Designing a minibinder against a Methanomicrobia thioredoxin family protein

The chemical problem at this site is that its greasy side chains lie among charged ones. Leucines, isoleucines and methionines share a mostly helical surface with several glutamates, so a binder has to cover nonpolar patches without stranding the neighboring acids. The target is a thioredoxin family protein from Methanomicrobia, and the binder is a helical protein of 86 residues. All structures and binding effects here come from modeling, and none has been tested experimentally.

Target sequence: MKVEIFGPEPSCVECKASLKNAKKAVKELGLDIEVVKKNVISDEGRKLGIALTPALVIDGKVIKLGSVPSKDAVKAAIERMLKMLEEEIEVVNTRIKELRR

Starting binder sequence: LDEFAAEFKKEKEKADDDETEELIKRFRRKFLVHFMDERKKFLKRIEELEEEGADPEEIQRAKEEFLEFNESEMKKYREFMKEISQ

Here is the predicted structure of the unmutated complex.
């Protein structure tokens, strides 16, 4: 899992604030995951369709555009993604059980 | 997974009841992040094989390995969560 902040080069005040909030969120969750800044004008930025900065991207998924995410908003986004993974695994295991019985 | 359980027990010895509850939540998150990252490796390998036009038998085998991995890790996760939630 990687947390990415997309914004202009050089980093603006909003990008710096977003990075700070994201790093705090990750630390409070007790996770050892990478938090990085990316140039919005890049192949990756274009592929993701990012039109507004700062943009919060978690695990290749655009979470928020056009405003600085609060620390708590980043925490909630990470928690939601992990909950969705947990639920997806349960669905896969149920289907395997039904198909392989 | 044994690494997660051993690490949890070590930190639990230092924790009071409130700290233990937060510790459980933290280790749940750590396990799920690890599982997510490992799942991506399997999916990337399958995607690469399909793009290369690999033998259908090889692709099918990779998909079966992915399903076995999911089942195995989910059993470990349930056991881990049951153990640390006691």
């Amino acid at each position: 899992m990687k947390v990415e902040i997309f914004g202009p080069e050089p980093s603006c005040v909003e990008c710096k604030a977003s990075l700070k909030n994201a790093k705090k969120a990750v630390k409070e969750l007790g996770l050892d995951i990478e938090v990085v800044k990316k140039n919005v004008i890049s192949d990756e930025g274009r592929k993701l369709g990012i039109a507004l900065t700062p943009a919060l991207v978690i695990d290749g998924k655009v979470i928020k555009l056009g405003s600085v995410p609060s620390k708590d908003a980043v925490k909630a986004a990470i928690e939601r993604m992990l909950k969705m993974l947990e639920e997806e695994i349960e669905v896969v295991n149920t289907r395997i059980k039904e198909l392989r019985r | 997974l044994d690494e997660f359980a051993a690490e949890f027990k070590k930190e639990k010895e230092k924790a009071d009841d409130d700290e233990t509850e937060e510790l459980i939540k933290r280790f749940r998150r750590k396990f799920l992040v690890h599982f997510m990252d490992e799942r991506k490796k399997f999916l990337k390998r399958i995607e690469e094989l399909e793009e290369e036009g690999a033998d259908p038998e090889e692709i099918q085998r990779a998909k079966e390995e992915f399903l076995e991995f999911n089942e195995s890790e989910m059993k470990k996760y349930r056991e881990f969560m049951k153990e640390i939630s006691q």

The binder starts with its second helix against the target's M1, L29, L31, L82 and L85, and its third against the target's I89, N93 and I96. Each design is made from the best one so far, which I call the template. All changes are in the binder.

Following R39F in the second helix, the complex is predicted to be less stable. Binder R39 lies against the target's L85 and forms a salt bridge with its E88, while phenylalanine keeps no steady contact. New polar contacts along the third helix apparently cannot make up for this and for binder Y77 losing its hold on target E86. The template stays.

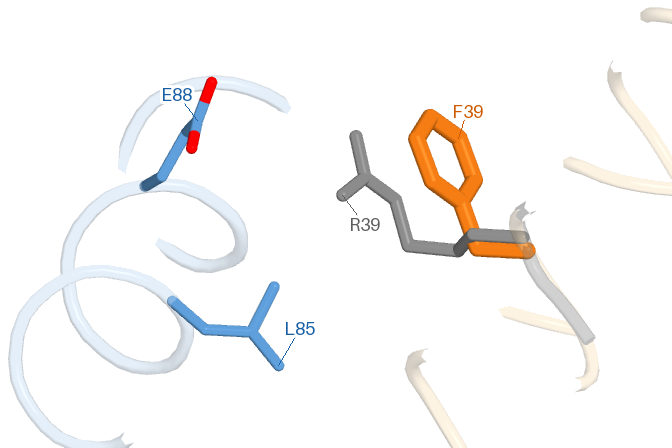
R39F beside target L85 and E88, with the old side chain gray, the new one orange and target residues blue, as in all the close-ups. Here and below, any dashes link polar atoms that lie close in one sampled model; the text goes by what most predictions agree on, which may be fewer bonds.

Compared with the template, the binder carrying L32H shows a predicted loss of affinity. Binder L32, in the second helix, rests on the target's L82, and with histidine the model cannot place the binder reliably. A polar ring is probably a poor partner for that leucine, and L32 is kept.

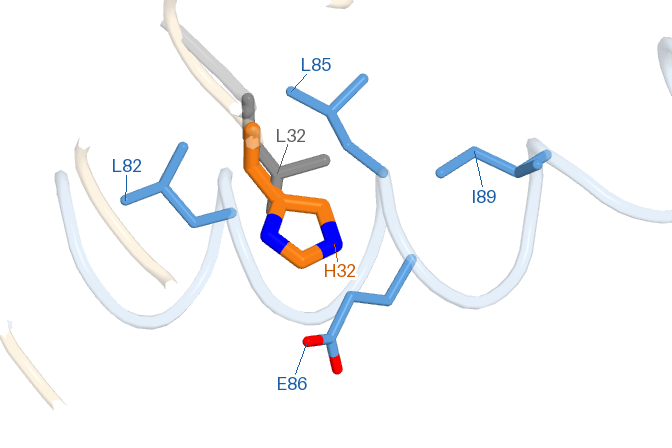
L32H with target L82, L85, E86 and I89.

With D37S, Y77F and R78I together, predicted binding improves. Serine keeps the aspartate's hydrogen bond to the backbone of target M1. In the third helix, F77 gives up a hydrogen bond to target E86 but lies against both E86 and I89, and I78 trades a salt bridge with target E90 for contact with I89 and N93. Better nonpolar coverage of I89 is a plausible reason, though no single change can be credited. This becomes the template.

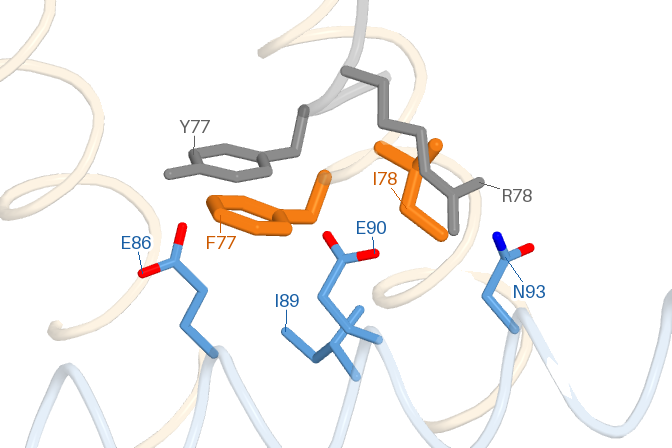
R78I and Y77F with target E86, I89, E90 and N93.

Following I78M, the modeled complex is less stable. The isoleucine sits against the target's I89 and N93, whereas methionine finds no lasting partner. Being nonpolar seems insufficient here, and the compact, branched shape may matter. I78 stays.

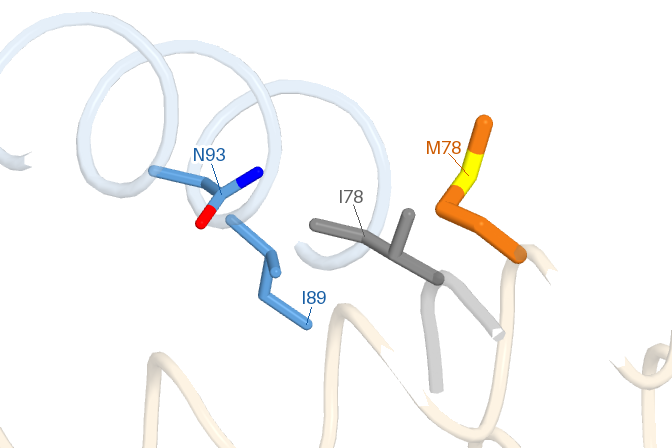
I78M with target I89 and N93.

The binder carrying R39E, K40S and E71W shows a large predicted loss of affinity and is set aside. It has no dependable docked position. In the template, binder R39 and K40 pair with the target's E88 and D59, while E71 only grazes target I96 and R100. Removing both positive charges and putting an acid opposite E88 is a likely cause, but the tryptophan could contribute.

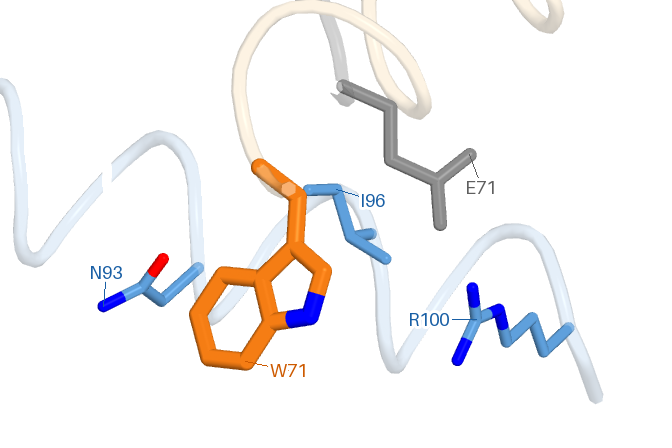
E71W with target N93, I96 and R100.

With R28Y, L32E and M74L, predicted binding weakens sharply, so the template stands. The binder's placement becomes uncertain. Its R28 normally bridges the target's E79 and E86, its L32 covers target L82, L85 and E86, and its M74 reaches target E88, I89 and V92. An acid among leucines and next to a glutamate looks costly, although the three effects cannot be separated.

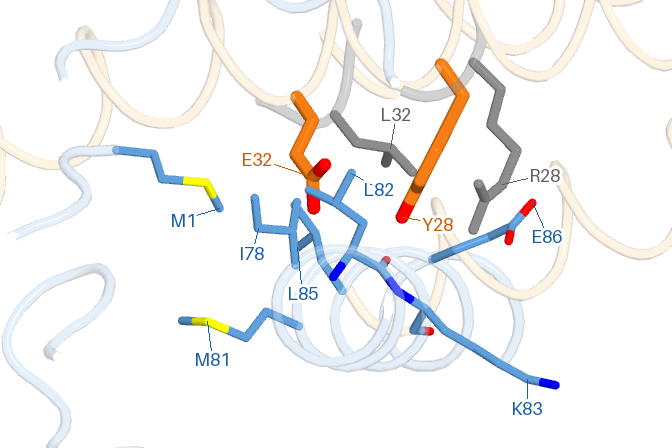
L32E and R28Y, overlaid on the earlier design's pose, with target residues including L82, L85 and E86.

Following L1M, the complex is computed to be more stable, and this becomes the template. Neither side chain at the binder's N-terminus touches the target consistently, and binder L32 merely loses contact with target E86. The contacts do not explain the gain.

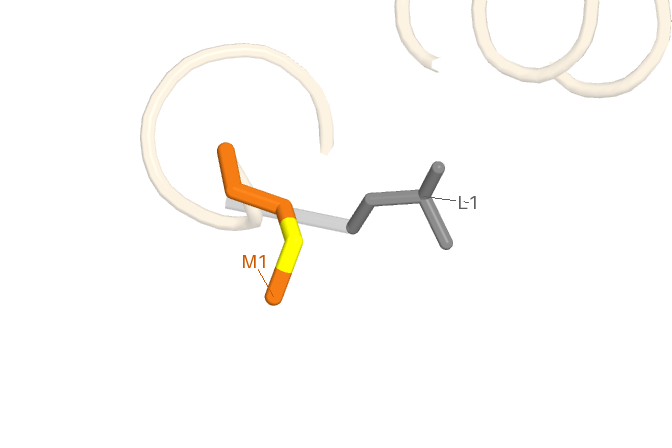
L1M, with the old binder overlaid on the new pose and no target residue near enough to draw.

Relative to the template, the binder carrying R29M shows a steep drop in predicted affinity. Binder R29 lies along the target's L29 and L82, donates a hydrogen bond to the L29 backbone and pairs with target E79. Methionine keeps the leucine contacts and adds target L31, but has no equivalent of the charged tip. Binder R28 also loses its bridge to E79. The polar links appear to be worth more than the extra packing, and R29 stays.

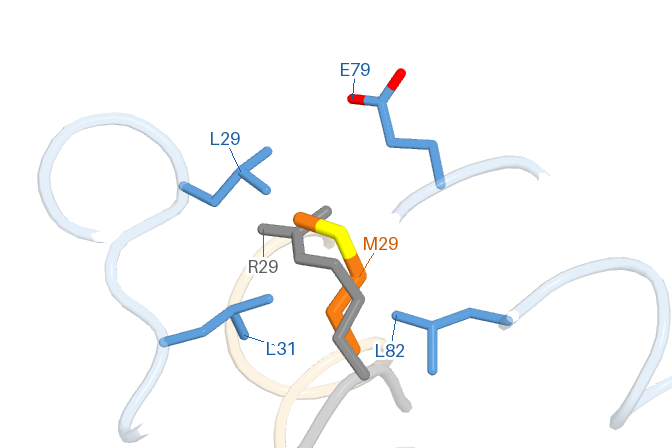
R29M with target L29, L31, E79 and L82.

With L32N, modeled binding weakens greatly and the change is dropped. The leucine's contacts with target L82 and L85 give way to a complex with no well-defined arrangement. Asparagine is close to leucine in size, which points to polarity as the problem.

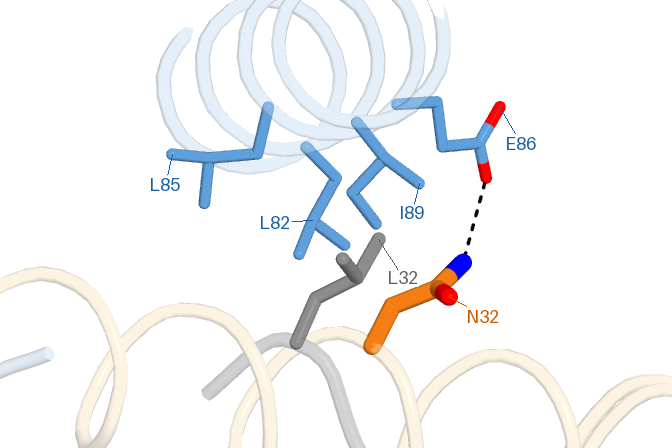
L32N with target L82, L85, E86 and I89.

Following R26G, L32Y and R39H, the predicted complex is much less stable, and the template is kept. No convincing binding mode emerges. The changes remove the side chain touching target G30, put a bulky phenol opposite target L82 and L85, and replace the partner of target E88 with a mostly neutral ring. Any of them could be responsible.

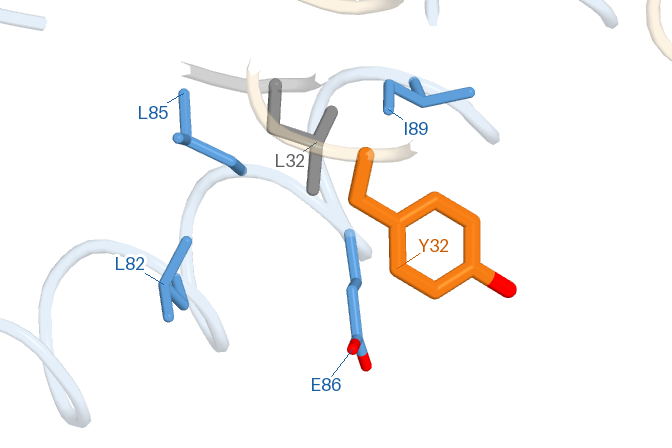
L32Y with target L82, L85, E86 and I89.

Against the template, the binder carrying R28A, M74E and I78E shows a major loss of computed affinity and is discarded. Its position on the target is unresolved. Alanine cannot bridge target E79 and E86, and glutamates replace two residues that cover target I89. Added negative charge probably suits this acid-lined patch poorly.

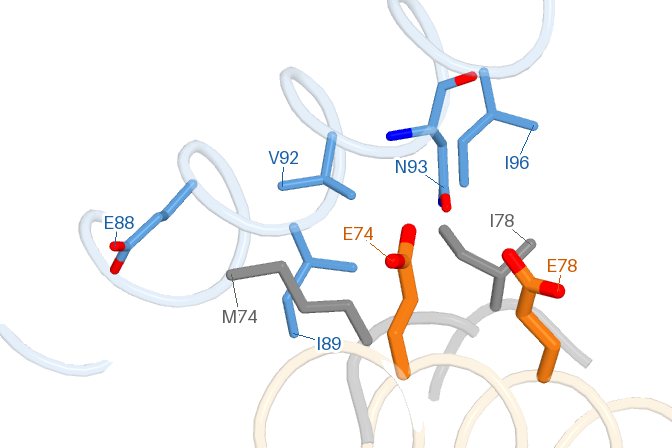
M74E and I78E with target E88, I89, V92, N93 and I96.

With R29K, M36A and E47S, predicted binding weakens severely, leaving the template as it is. The docking is again unreliable. Lysine keeps the charge of binder R29 but not its broad hydrogen-bonding group, and alanine lacks the reach of binder M36 toward target M1 and L85. Binder E47 has no regular contact, so the first two changes are the likelier causes.

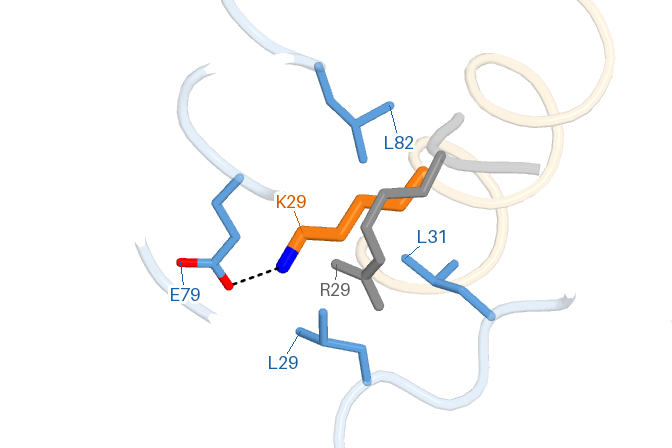
R29K with target L29, L31, E79 and L82.

Following L32K, R39H and K40R, the modeled complex is far less stable, and none is kept. The binder has no settled position. Arginine could in principle still pair with target D59, but histidine is a doubtful partner for target E88, and lysine brings a charge to target L82 and L85. The blame cannot be divided.

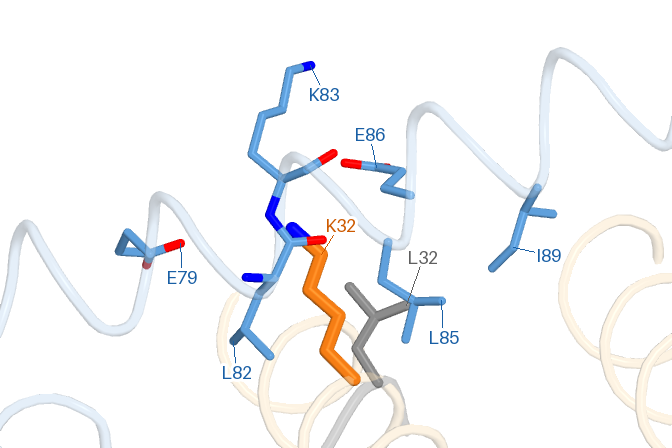
L32K, overlaid on the earlier design's pose, with target residues including L82, L85 and E86.

In comparison to the template, the binder carrying R28N shows a large loss of predicted affinity. With this change alone, the model no longer docks it with any certainty. Asparagine is short and neutral, so it presumably cannot replace the arginine's salt bridges to target E79 and E86. R28 stays.

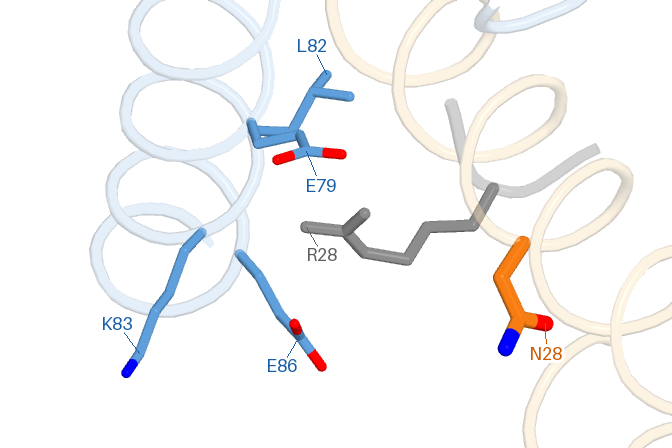
R28N with target E79, L82, K83 and E86.

With L32F, S37W and R39S, computed binding weakens drastically, and the template holds. No trustworthy complex results. Large rings may crowd the places where binder L32 meets target L82 and L85 and where binder S37 meets the backbone of target M1. Serine at 39 also forfeits the bridge to target E88, so this is no clean test of phenylalanine.

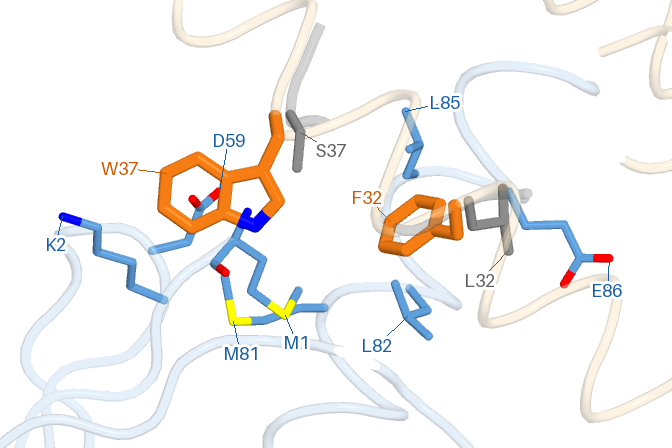
S37W and L32F, overlaid on the earlier design's pose, with target residues including M1, D59, L82 and L85.

Following E71L in the third helix, the complex is predicted to be more stable, and this becomes the template. The glutamate rests on target I96, while the leucine only brushes target V92 and I96, so added contact does not account for the result. Taking a charge away from those nonpolar residues may help.

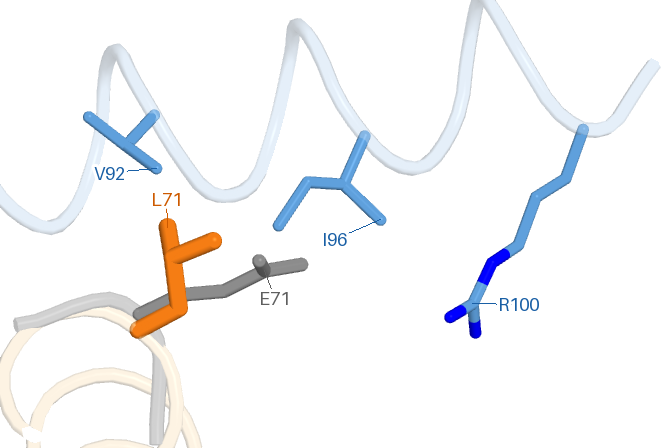
E71L with target V92, I96 and R100.

The binder carrying K40N shows essentially no change in predicted affinity. A hydrogen bond replaces the salt bridge to target D59, and binder M36 gains contact with that residue too. A neutral polar partner seems adequate here, but with no clear gain the template keeps K40.

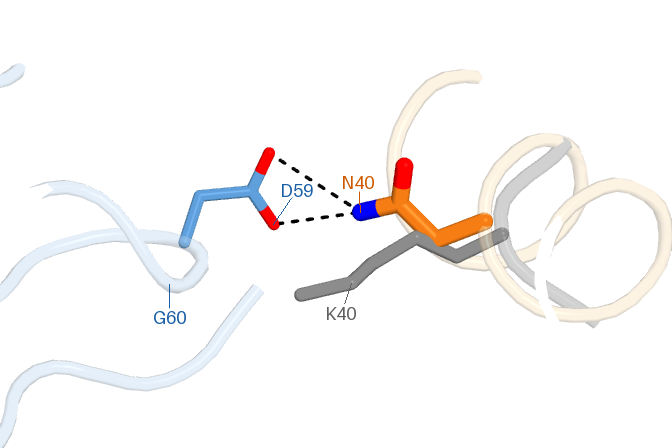
K40N with target D59 and G60.

With K75G, predicted binding weakens. Binder K75 sits near the like-charged target R100, and glycine removes that pairing while scarcely reaching target N93. However, binder R26, M36 and M74 each lose a contact. Glycine may loosen the third helix enough to outweigh any relief from repulsion. K75 stays.

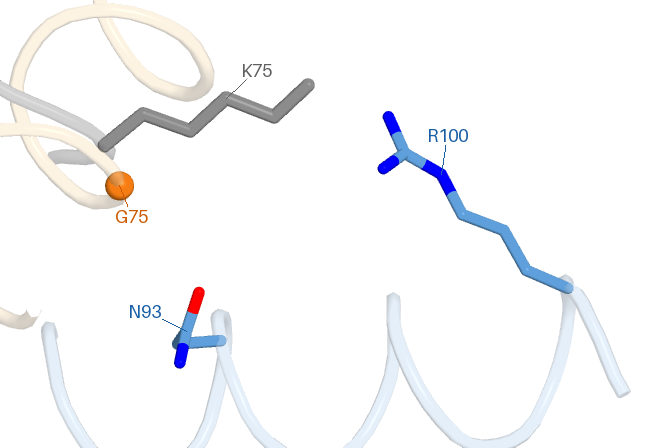
K75G with target N93 and R100.

Following R29M, F66Y and N70S, the modeled complex is much less stable, so the template is unchanged. Binder positions 66 and 70 make no consistent contact before or after. Methionine again lies among the target's leucines without the backbone hydrogen bond or the bridge to target E79, and R29M alone has already produced a similarly large loss.

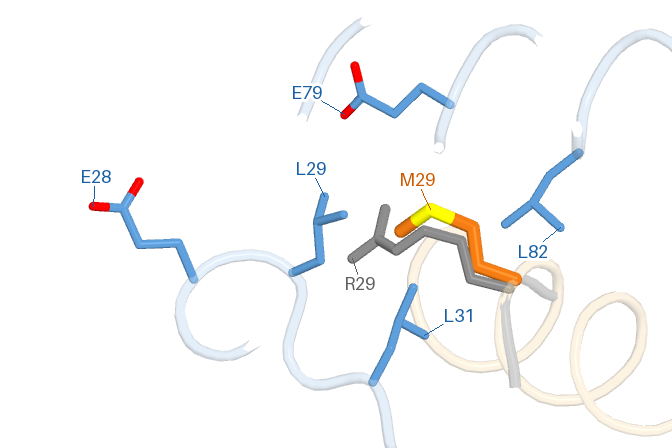
R29M with target E28, L29, L31, E79 and L82.

The best design overall carries L1M, D37S, E71L, Y77F and R78I. It is predicted to bind far better than the start, with a confidently modeled interface.

Final binder sequence: MDEFAAEFKKEKEKADDDETEELIKRFRRKFLVHFMSERKKFLKRIEELEEEGADPEEIQRAKEEFLEFNLSEMKKFIEFMKEISQ

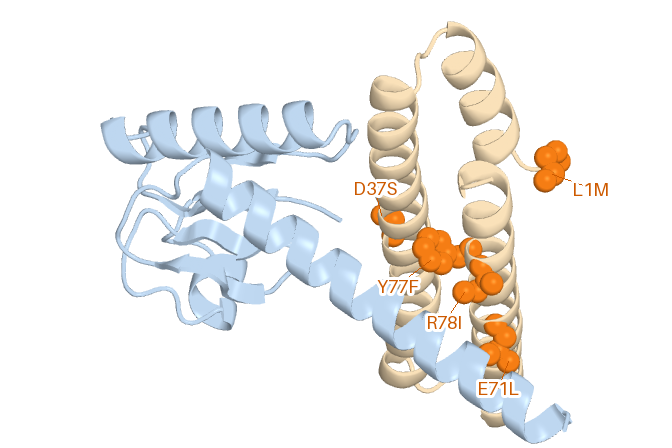
The final complex, with the target pale blue, the binder pale orange and side chains that differ from the start as orange spheres.

For this target, the predictions favor nonpolar packing bordered by positive charges. On the binder's second helix, that means leucine at 32 against target L82 and L85, flanked by V33, F35 and M36. They favor arginines at 28, 29 and 39 for the target's E79, E86 and E88, with R29 also reaching the backbone of target L29. Serine at 37 can hold the backbone of target M1, and either lysine or asparagine at 40 serves target D59.

On the third helix, the predictions favor M74, F77 and I78 around target I89, and leucine over glutamate at 71. They argue against polar residues at 32, neutral replacements for those three arginines, methionine at 78 and glycine at 75. Added acids and bulky rings along the interface also look unfavorable, though that evidence comes mostly from combined changes.